The starting design is a nanobody (VHH) that rests its CDR2 and CDR3 loops against a mostly helical surface of its target, a DNA-binding ferritin-like protein of the Dps family from Actinomycetes. All structures and changes in binding described here are computed predictions, not measurements.

Target sequence: MAISISDITTKLIGDKKRWRAYKARTASLPTSHRTAVDGIERYLMYTGPSDGDQLMRMLNDLADLFEQSAADATSVRTIVGDDPIAFAEDFKANYGLGSWLSKEQQRLVDAIDEADREQGN

Starting nanobody: EVQLVESGGGLVQPGGSLRLSCAASGFTISDYPMAWYRQAPGKGRELVAGIYPSGQKVYADSVKGRFTISRDNAKNTLYLQMNSLRPEDTAVYYCAAAQFIFALHFNPDHWGQGTLVTVSS

Predicted complex (target, then binder):
């Protein structure tokens, strides 16, 4: 069974009003910016946070970014760069537990290393 | 406390080069989106170049191919190499940091004090 964006919105968001409000924002973008947002949104929906509130925060931040860039006449390439997958991974990094988990893992390693040094090792 | 301190501005002739530095403290620069902005006389601030946590770089169209953003994570320092400078590049240059990419482009969380670059015969 294929998982669609509609299935994701139902399972993660719950209240379709937030989703529809977001889609109305992105639908109003100029063609080039809307095309970019649609592609990035799809990637983020399939790879991003499983928490519906964080997902909607992330998508509204994406809309904010591209609305501002359209208003400023900033090109899509100035926002996204030459590697759209790296952009999307960088964009989502602070919205999910997985991003913070990696940083907390490193903090734990650092704490144990410090404890070891305090014991003369 | 987050601090960003720029240096390296000055007077240069058209066609010349400058390297700006931004020493950061209070956070690890490789964990966050960072950027150089500039503000020419009578104009608003504009993003010149950005670097995302992955190392991906983005540039304003007006400087692409002439400016290079980089960072030295060991020194916690952001750089902007400016080559083939033009009178239109005359501005106060600011180092900026944000927790999220959208904020980096919209309204960065932290700013340096700025360093003046004057390109003049």
């Amino acid at each position: 069974m294929a998982i669609s964006i509609s299935d994701i919105t139902t399972k993660l968001i719950g209240d379709k009003k937030r989703w529809r409000a977001y889609k109305a924002r992105t639908a109003s973008l100029p063609t080039s910016h809307r095309t970019a947002v649609d592609g990035i949104e799809r990637y983020l929906m399939y790879t991003g946070p499983s928490d519906g509130d964080q997902l909607m925060r992330m998508l509204n931040d994406l809309a904010d970014l591209f609305e501002q860039s359209a208003a400023d006449a900033t090109s899509v390439r100035t926002i996204v760069g030459d590697d759209p997958i790296a952009f999307a991974e960088d964009f989502k990094a602070n919205y999910g537990l997985g991003s913070w988990l990696s940083k907390e893992q490193q903090r734990l390693v650092d704490a144990i290393d410090e404890a070891d040094r305090e014991q003369g090792n | 406390e987050v601090q960003l301190v720029e240096s390296g501005g000055g007077l240069v002739q058209p066609g010349g080069s400058l390297r700006l530095s931004c020493a950061a403290s209070g956070f690890t620069i490789s964990d966050y989106p960072m950027a150089w902005y500039r503000q020419a006389p009578g104009k608003g601030r504009e993003l010149v170049a950005g670097i995302y946590p992955s190392g991906q770089k983005v540039y304003a169209d007006s400087v692409k191919g002439r400016f290079t953003i980089s960072r030295d994570n060991a020194k916690n320092t952001l750089y902007l190499q400016m080559n083939s400078l033009r009178p239109e590049d005359t501005a106060v240059y600011y180092c900026a940091a944000a927790q999220f990419i959208f904020a980096l482009h919209f309204n960065p969380d932290h700013w340096g004090q700025g360093t003046l670059v004057t390109v003049s015969s």

Residues are numbered sequentially along each chain, not by an antibody scheme. In the binder's CDR2, Y52, Q56 and Y59 hydrogen-bond to the target backbone between T78 and D83, where a helix runs into a loop, and S54 hydrogen-bonds to target D90. In CDR3, F100, I101, F102, H105 and F106 lie against the target, while Q99 makes a backbone hydrogen bond to target N94. Each variant is built on and compared with the template, meaning the best design so far.

What does F100N do in CDR3? It is predicted to impair binding. The binder's F100 lies against target R57, N94 and Y95, and with the smaller, polar asparagine the nanobody cannot be placed reliably. Lost packing or a poor fit of asparagine itself could be responsible, but there are no trustworthy new contacts to settle the matter.

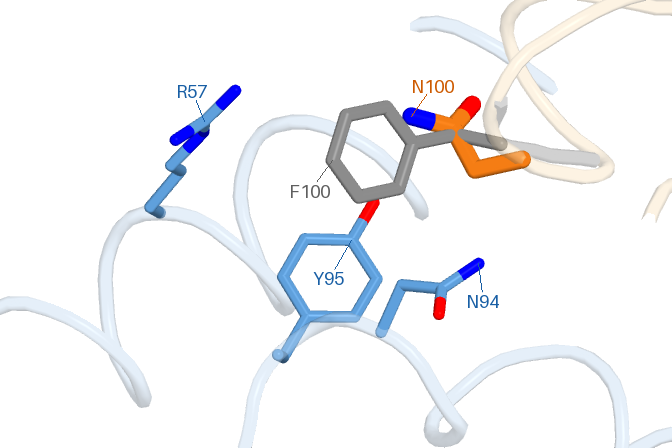
F100N, laid onto the template's pose near target R57, N94 and Y95, with the old side chain gray, the new one orange and target residues blue. Dashes in these pictures mark polar contacts in a single prediction; the discussion ignores those that don't recur across predictions.

How does K57T+I101D compare with the template? It is a poorer predicted binder, and its pose is uncertain. K57 in CDR2 only grazes target G81, whereas I101 in CDR3 nestles against target F87, D90 and F91. An aspartate would probably be unwelcome beside two aromatic rings and another acid, although the effects of the two replacements cannot be separated.

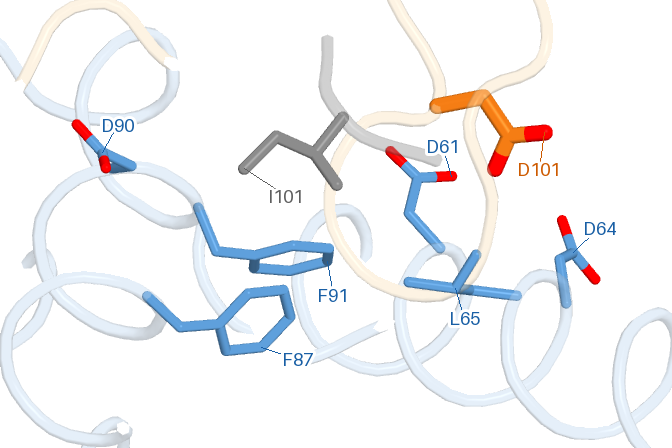
I101D, laid onto the template's pose, with target residues including F87, D90 and F91.

What follows from Y52L in CDR2? Predicted binding is weaker. The binder's tyrosine hydrogen-bonds to the backbone of target I79 and leans on F87 and D90. Leucine is still hydrophobic but is branched, with neither a flat ring nor a polar group. That may make it a poor fit, though no dependable pose is available to show how.

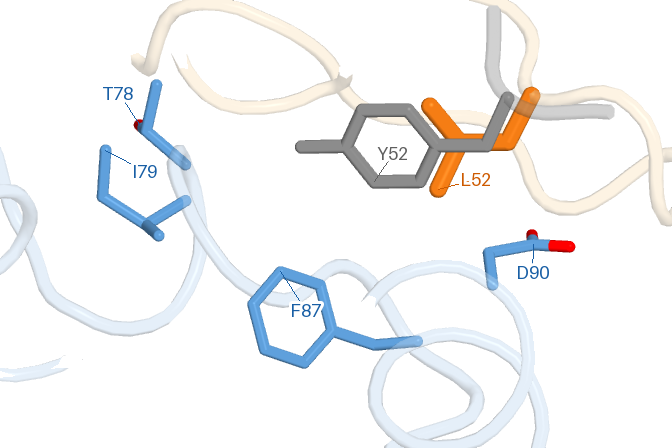
Y52L beside target T78, I79, F87 and D90.

How do the CDR3 replacements F102Y+H105I fare? Together they are predicted to impair binding. In the template, F102 touches target D61, and H105 sits against target L65 and I79. Isoleucine might seem suited to those greasy neighbours, yet the variant has no well-defined placement, and either replacement could be at fault.

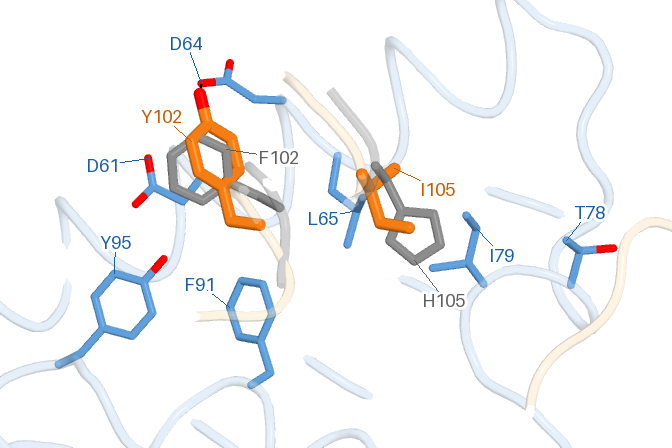
F102Y+H105I with target residues including D61, L65 and I79.

What is the effect of P53G in CDR2? Predicted binding is about the same, so the template stays. The binder's proline rests on target D90, which glycine hardly reaches. Neither that contact nor the stiffness proline gives a loop appears to matter much here.

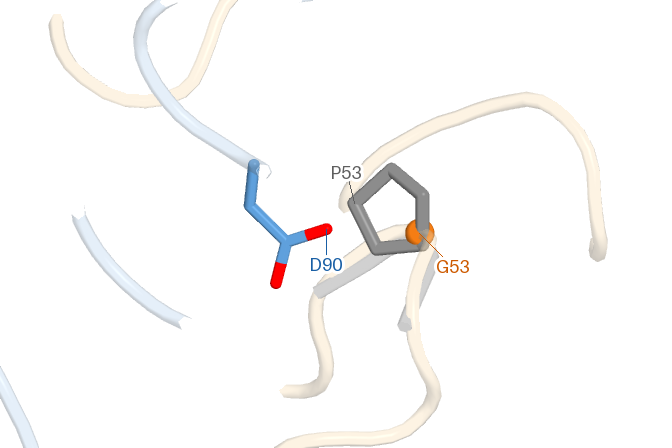
P53G next to target D90.

What happens with Q56H+F102Y? There is little change in predicted binding, and neither replacement is kept. The binder's Q56 hydrogen-bonds to the backbone of target V80, D82 and D83; histidine keeps the V80 and D83 bonds and adds packing on D82, A86 and F87. At binder position 102, contact shifts from target D61 to L65.

Elsewhere, the binder's own framework D61 gains a hydrogen bond to target S75, while V58 loses target T78 and I101 loses target F87. These gains and losses may offset one another.

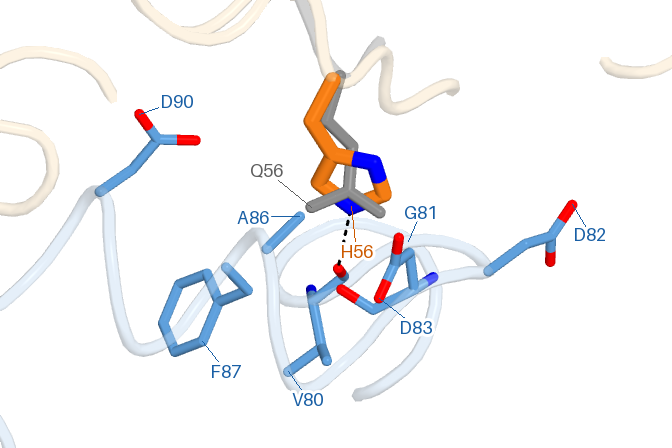
Q56H beside target V80 to D83, A86, F87 and D90.

And what happens with Q56N+F102L? This variant is a far better predicted binder and becomes the template. The shorter N56 keeps the hydrogen bonds to the backbone of target V80 and D83, gives up the one to D82, and rests on A86 instead of G81 and D83. L102 reaches target D64 and L65 as well as D61. The binder's D61 again bonds to target S75, and F100 loses touch with target Y95.

A compact amide may suit the target loop, and leucine may fit the helix more snugly than a ring, but neither can be credited alone. The S75 bond is unlikely to be the whole explanation, since the previous variant also has it.

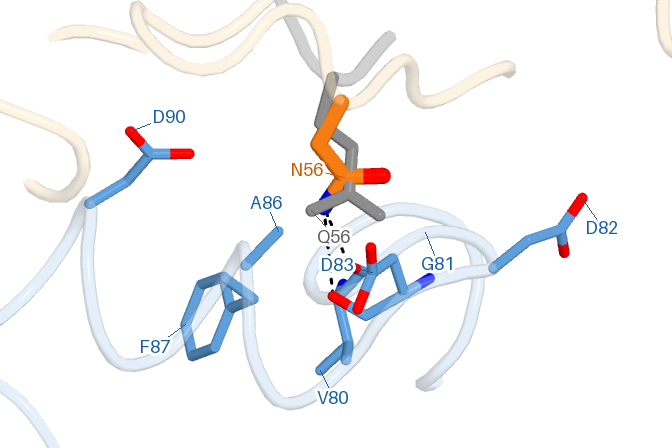
Q56N beside target V80 to D83, A86, F87 and D90.

What does Y52L do on this template? Predicted binding is far weaker, and again no reliable pose emerges. The template's Y52 still bonds to the backbone of target I79 and contacts F87 and D90. Leucine fares badly in both backgrounds, which suggests a mismatch with this particular site.

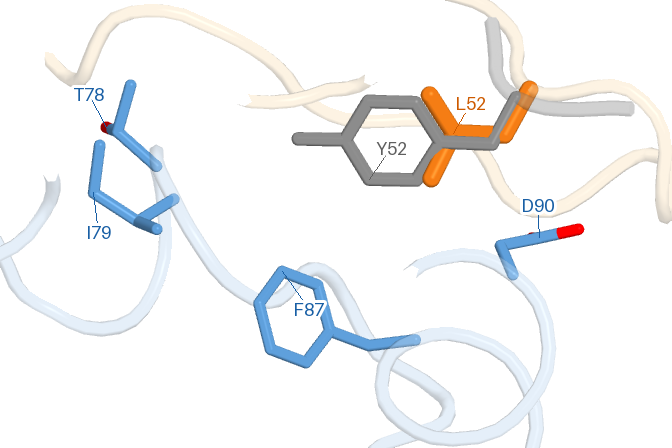
Y52L with target T78, I79, F87 and D90 around it.

How does F106K in CDR3 turn out? It is predicted to improve binding and is carried forward. The binder's phenylalanine lies on target Q68, whereas lysine only brushes target D64. A positive charge may suit this acidic stretch of helix, but no salt bridge is seen, and the contacts alone do not explain the gain.

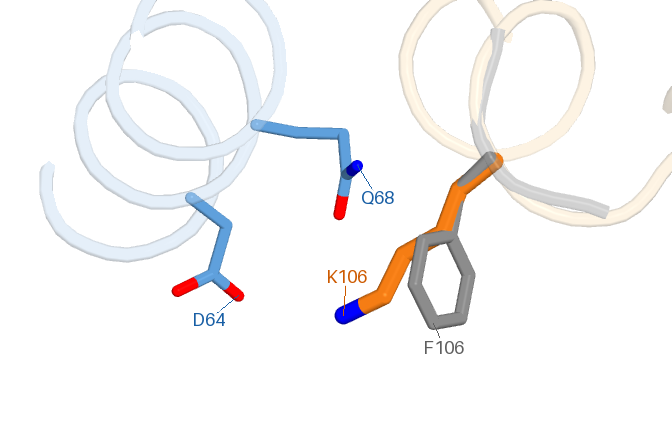
F106K near target D64 and Q68.

What comes of F100S? Predicted binding is stronger, and S100 joins the template. By this stage the binder's F100 packs only against target N94, which serine scarcely touches, so added contact is not the reason. A small side chain may let CDR3 settle more comfortably. The ring is evidently dispensable here, and the earlier F100N result may reflect asparagine itself or the different template.

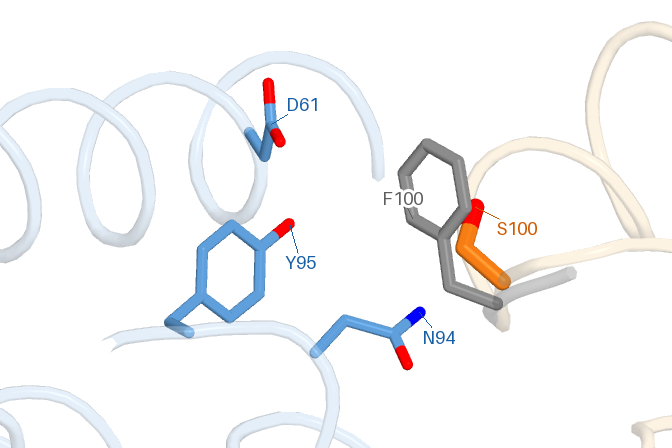
F100S near target D61, N94 and Y95.

Where does N56K leave the design? It is a far poorer predicted binder. Lysine forms a salt bridge with target D83 and still touches A86, but asparagine's hydrogen bonds to the backbone of target V80 and D83 are gone. A charge pair on a long, flexible side chain seems a poor exchange for those closely fitted bonds.

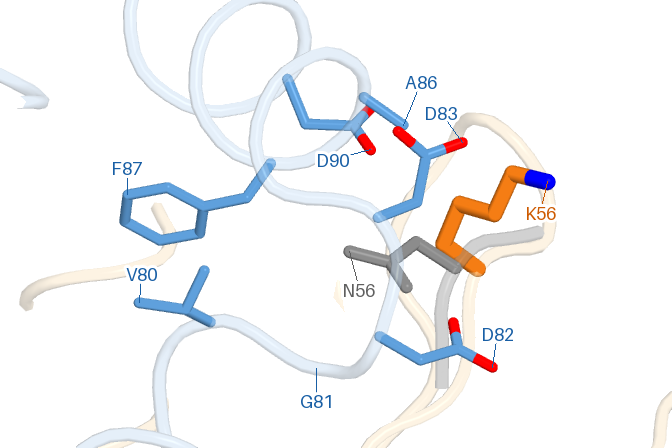
N56K with target residues including V80, D83 and A86.

What does N107D do in CDR3? It leaves predicted binding essentially unchanged and is not adopted. Neither asparagine nor the similarly sized aspartate makes lasting contact with the target, which probably explains why the added charge matters so little.

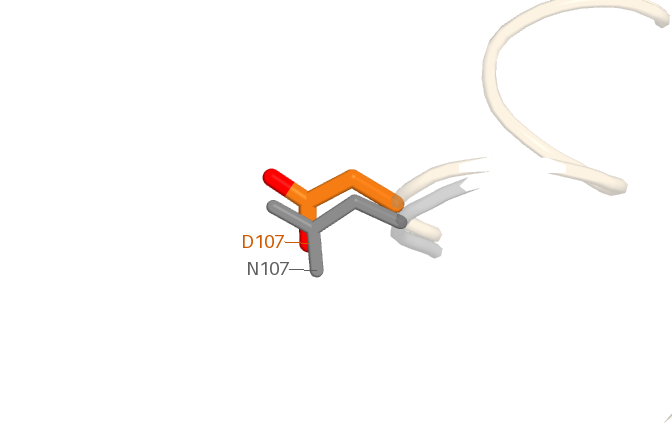
N107D, with no target residue close enough to be drawn.

How does Y52H compare with the template? It is about as good a predicted binder, and Y52 stays. Histidine keeps contact with target D90 but loses the F87 packing and the I79 backbone bond, and the binder's N56 also loses its bond to target D83. Those contacts therefore seem dispensable in this variant. What histidine shares with tyrosine, and leucine lacks, is a flat ring with some polarity.

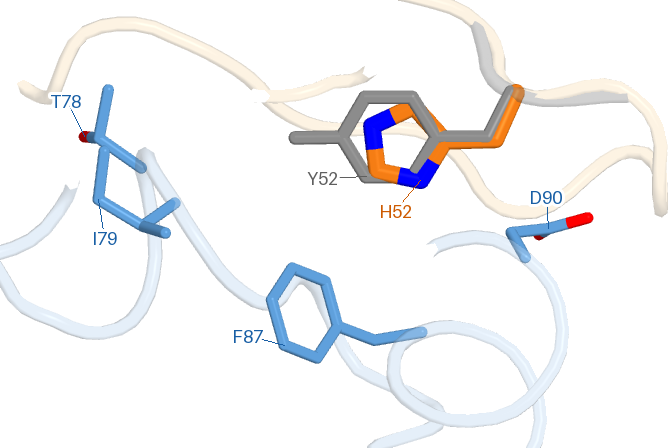
Y52H beside target T78, I79, F87 and D90.

And how does Y52I compare? It is predicted to impair binding severely. Like histidine, isoleucine retains only the contact with target D90, so the residues touched cannot account for the difference. Taken together, the variants at binder position 52 suggest that the site prefers a polar aromatic ring to a branched aliphatic chain.

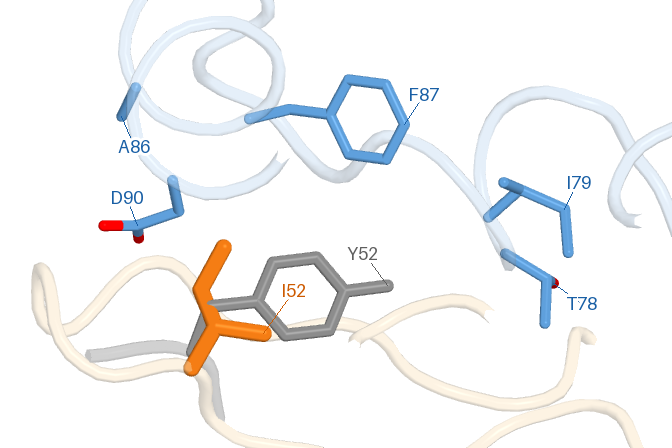
Y52I beside target T78, I79, A86, F87 and D90.

What results from S100N+A103P in CDR3? Predicted binding is much weaker, and the nanobody has no convincing placement. In the template, S100 just grazes target N94 and A103 has no stable contact, so little direct packing is at stake. Proline could distort the loop that carries I101 and L102, but asparagine at position 100 is also unfavorable in the starting design, and either or both may contribute.

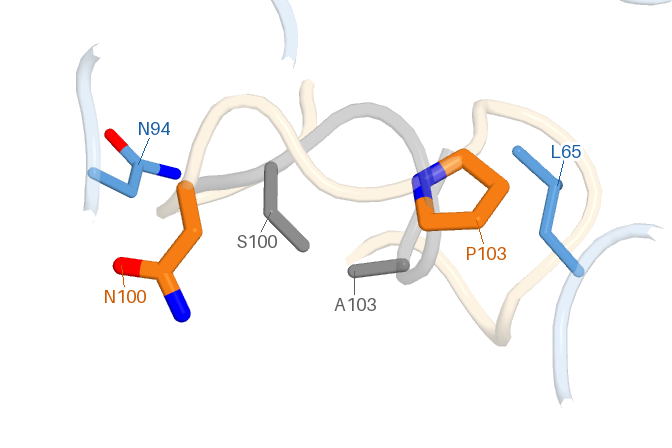
S100N+A103P, laid onto the template's pose, near target L65 and N94.

What is the effect of N56R? The variant is a much poorer predicted binder. Arginine makes a salt bridge with target D83 but gives up the backbone hydrogen bonds to V80 and D83, along with the A86 contact. As with lysine, matching the target loop's charge apparently cannot make up for no longer engaging its backbone.

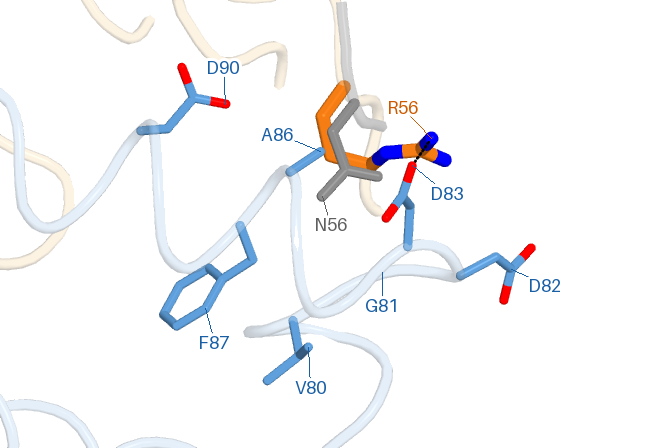
N56R with target residues including V80, D83 and A86.

The best design of the series is Q56N+F100S+F102L+F106K, a far better predicted binder than the start, with a confidently modelled interface.

Final sequence: EVQLVESGGGLVQPGGSLRLSCAASGFTISDYPMAWYRQAPGKGRELVAGIYPSGNKVYADSVKGRFTISRDNAKNTLYLQMNSLRPEDTAVYYCAAAQSILALHKNPDHWGQGTLVTVSS

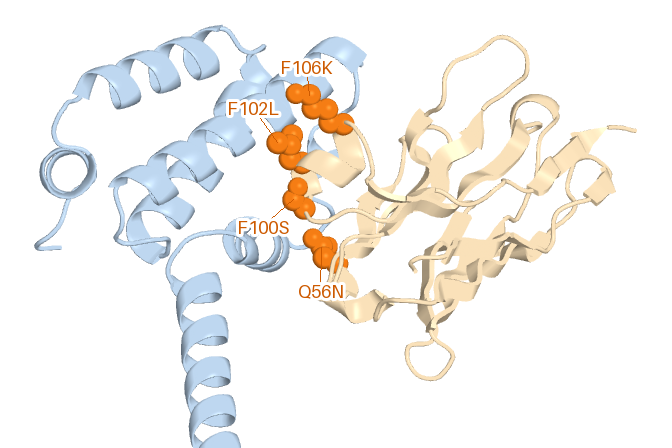
The whole final complex, with the target pale blue, the binder pale orange and side chains that differ from the start as orange spheres.

Against this target, the predictions favor a CDR2 that hydrogen-bonds to the backbone from target T78 to D83. Binder position 56 does best with a neutral hydrogen-bonding side chain, asparagine in the best design. Position 52 calls for a polar ring, either tyrosine or histidine. The binder's S54 bond to target D90, its V58 and Y59 contacts with target T78, and its framework D61 bond to target S75 complete this side, though none of these positions is varied.

In CDR3, the favored design places I101 against target F87 and F91, L102 against target D61, D64 and L65, and H105 against target L65 and I79, with Q99 bonding to target N94. Support for the side chains at 101, 102 and 105 comes only from paired replacements. At the margins, serine at 100 and lysine at 106 are preferred to phenylalanine, while position 107 tolerates aspartate, much as 53 in CDR2 tolerates glycine.

The predictions disfavor leucine or isoleucine at binder position 52, asparagine at 100, and long, positively charged side chains at 56, even when they form a salt bridge. Less certainly, because each appears only in a pair, they also argue against aspartate at 101, proline at 103 and isoleucine at 105.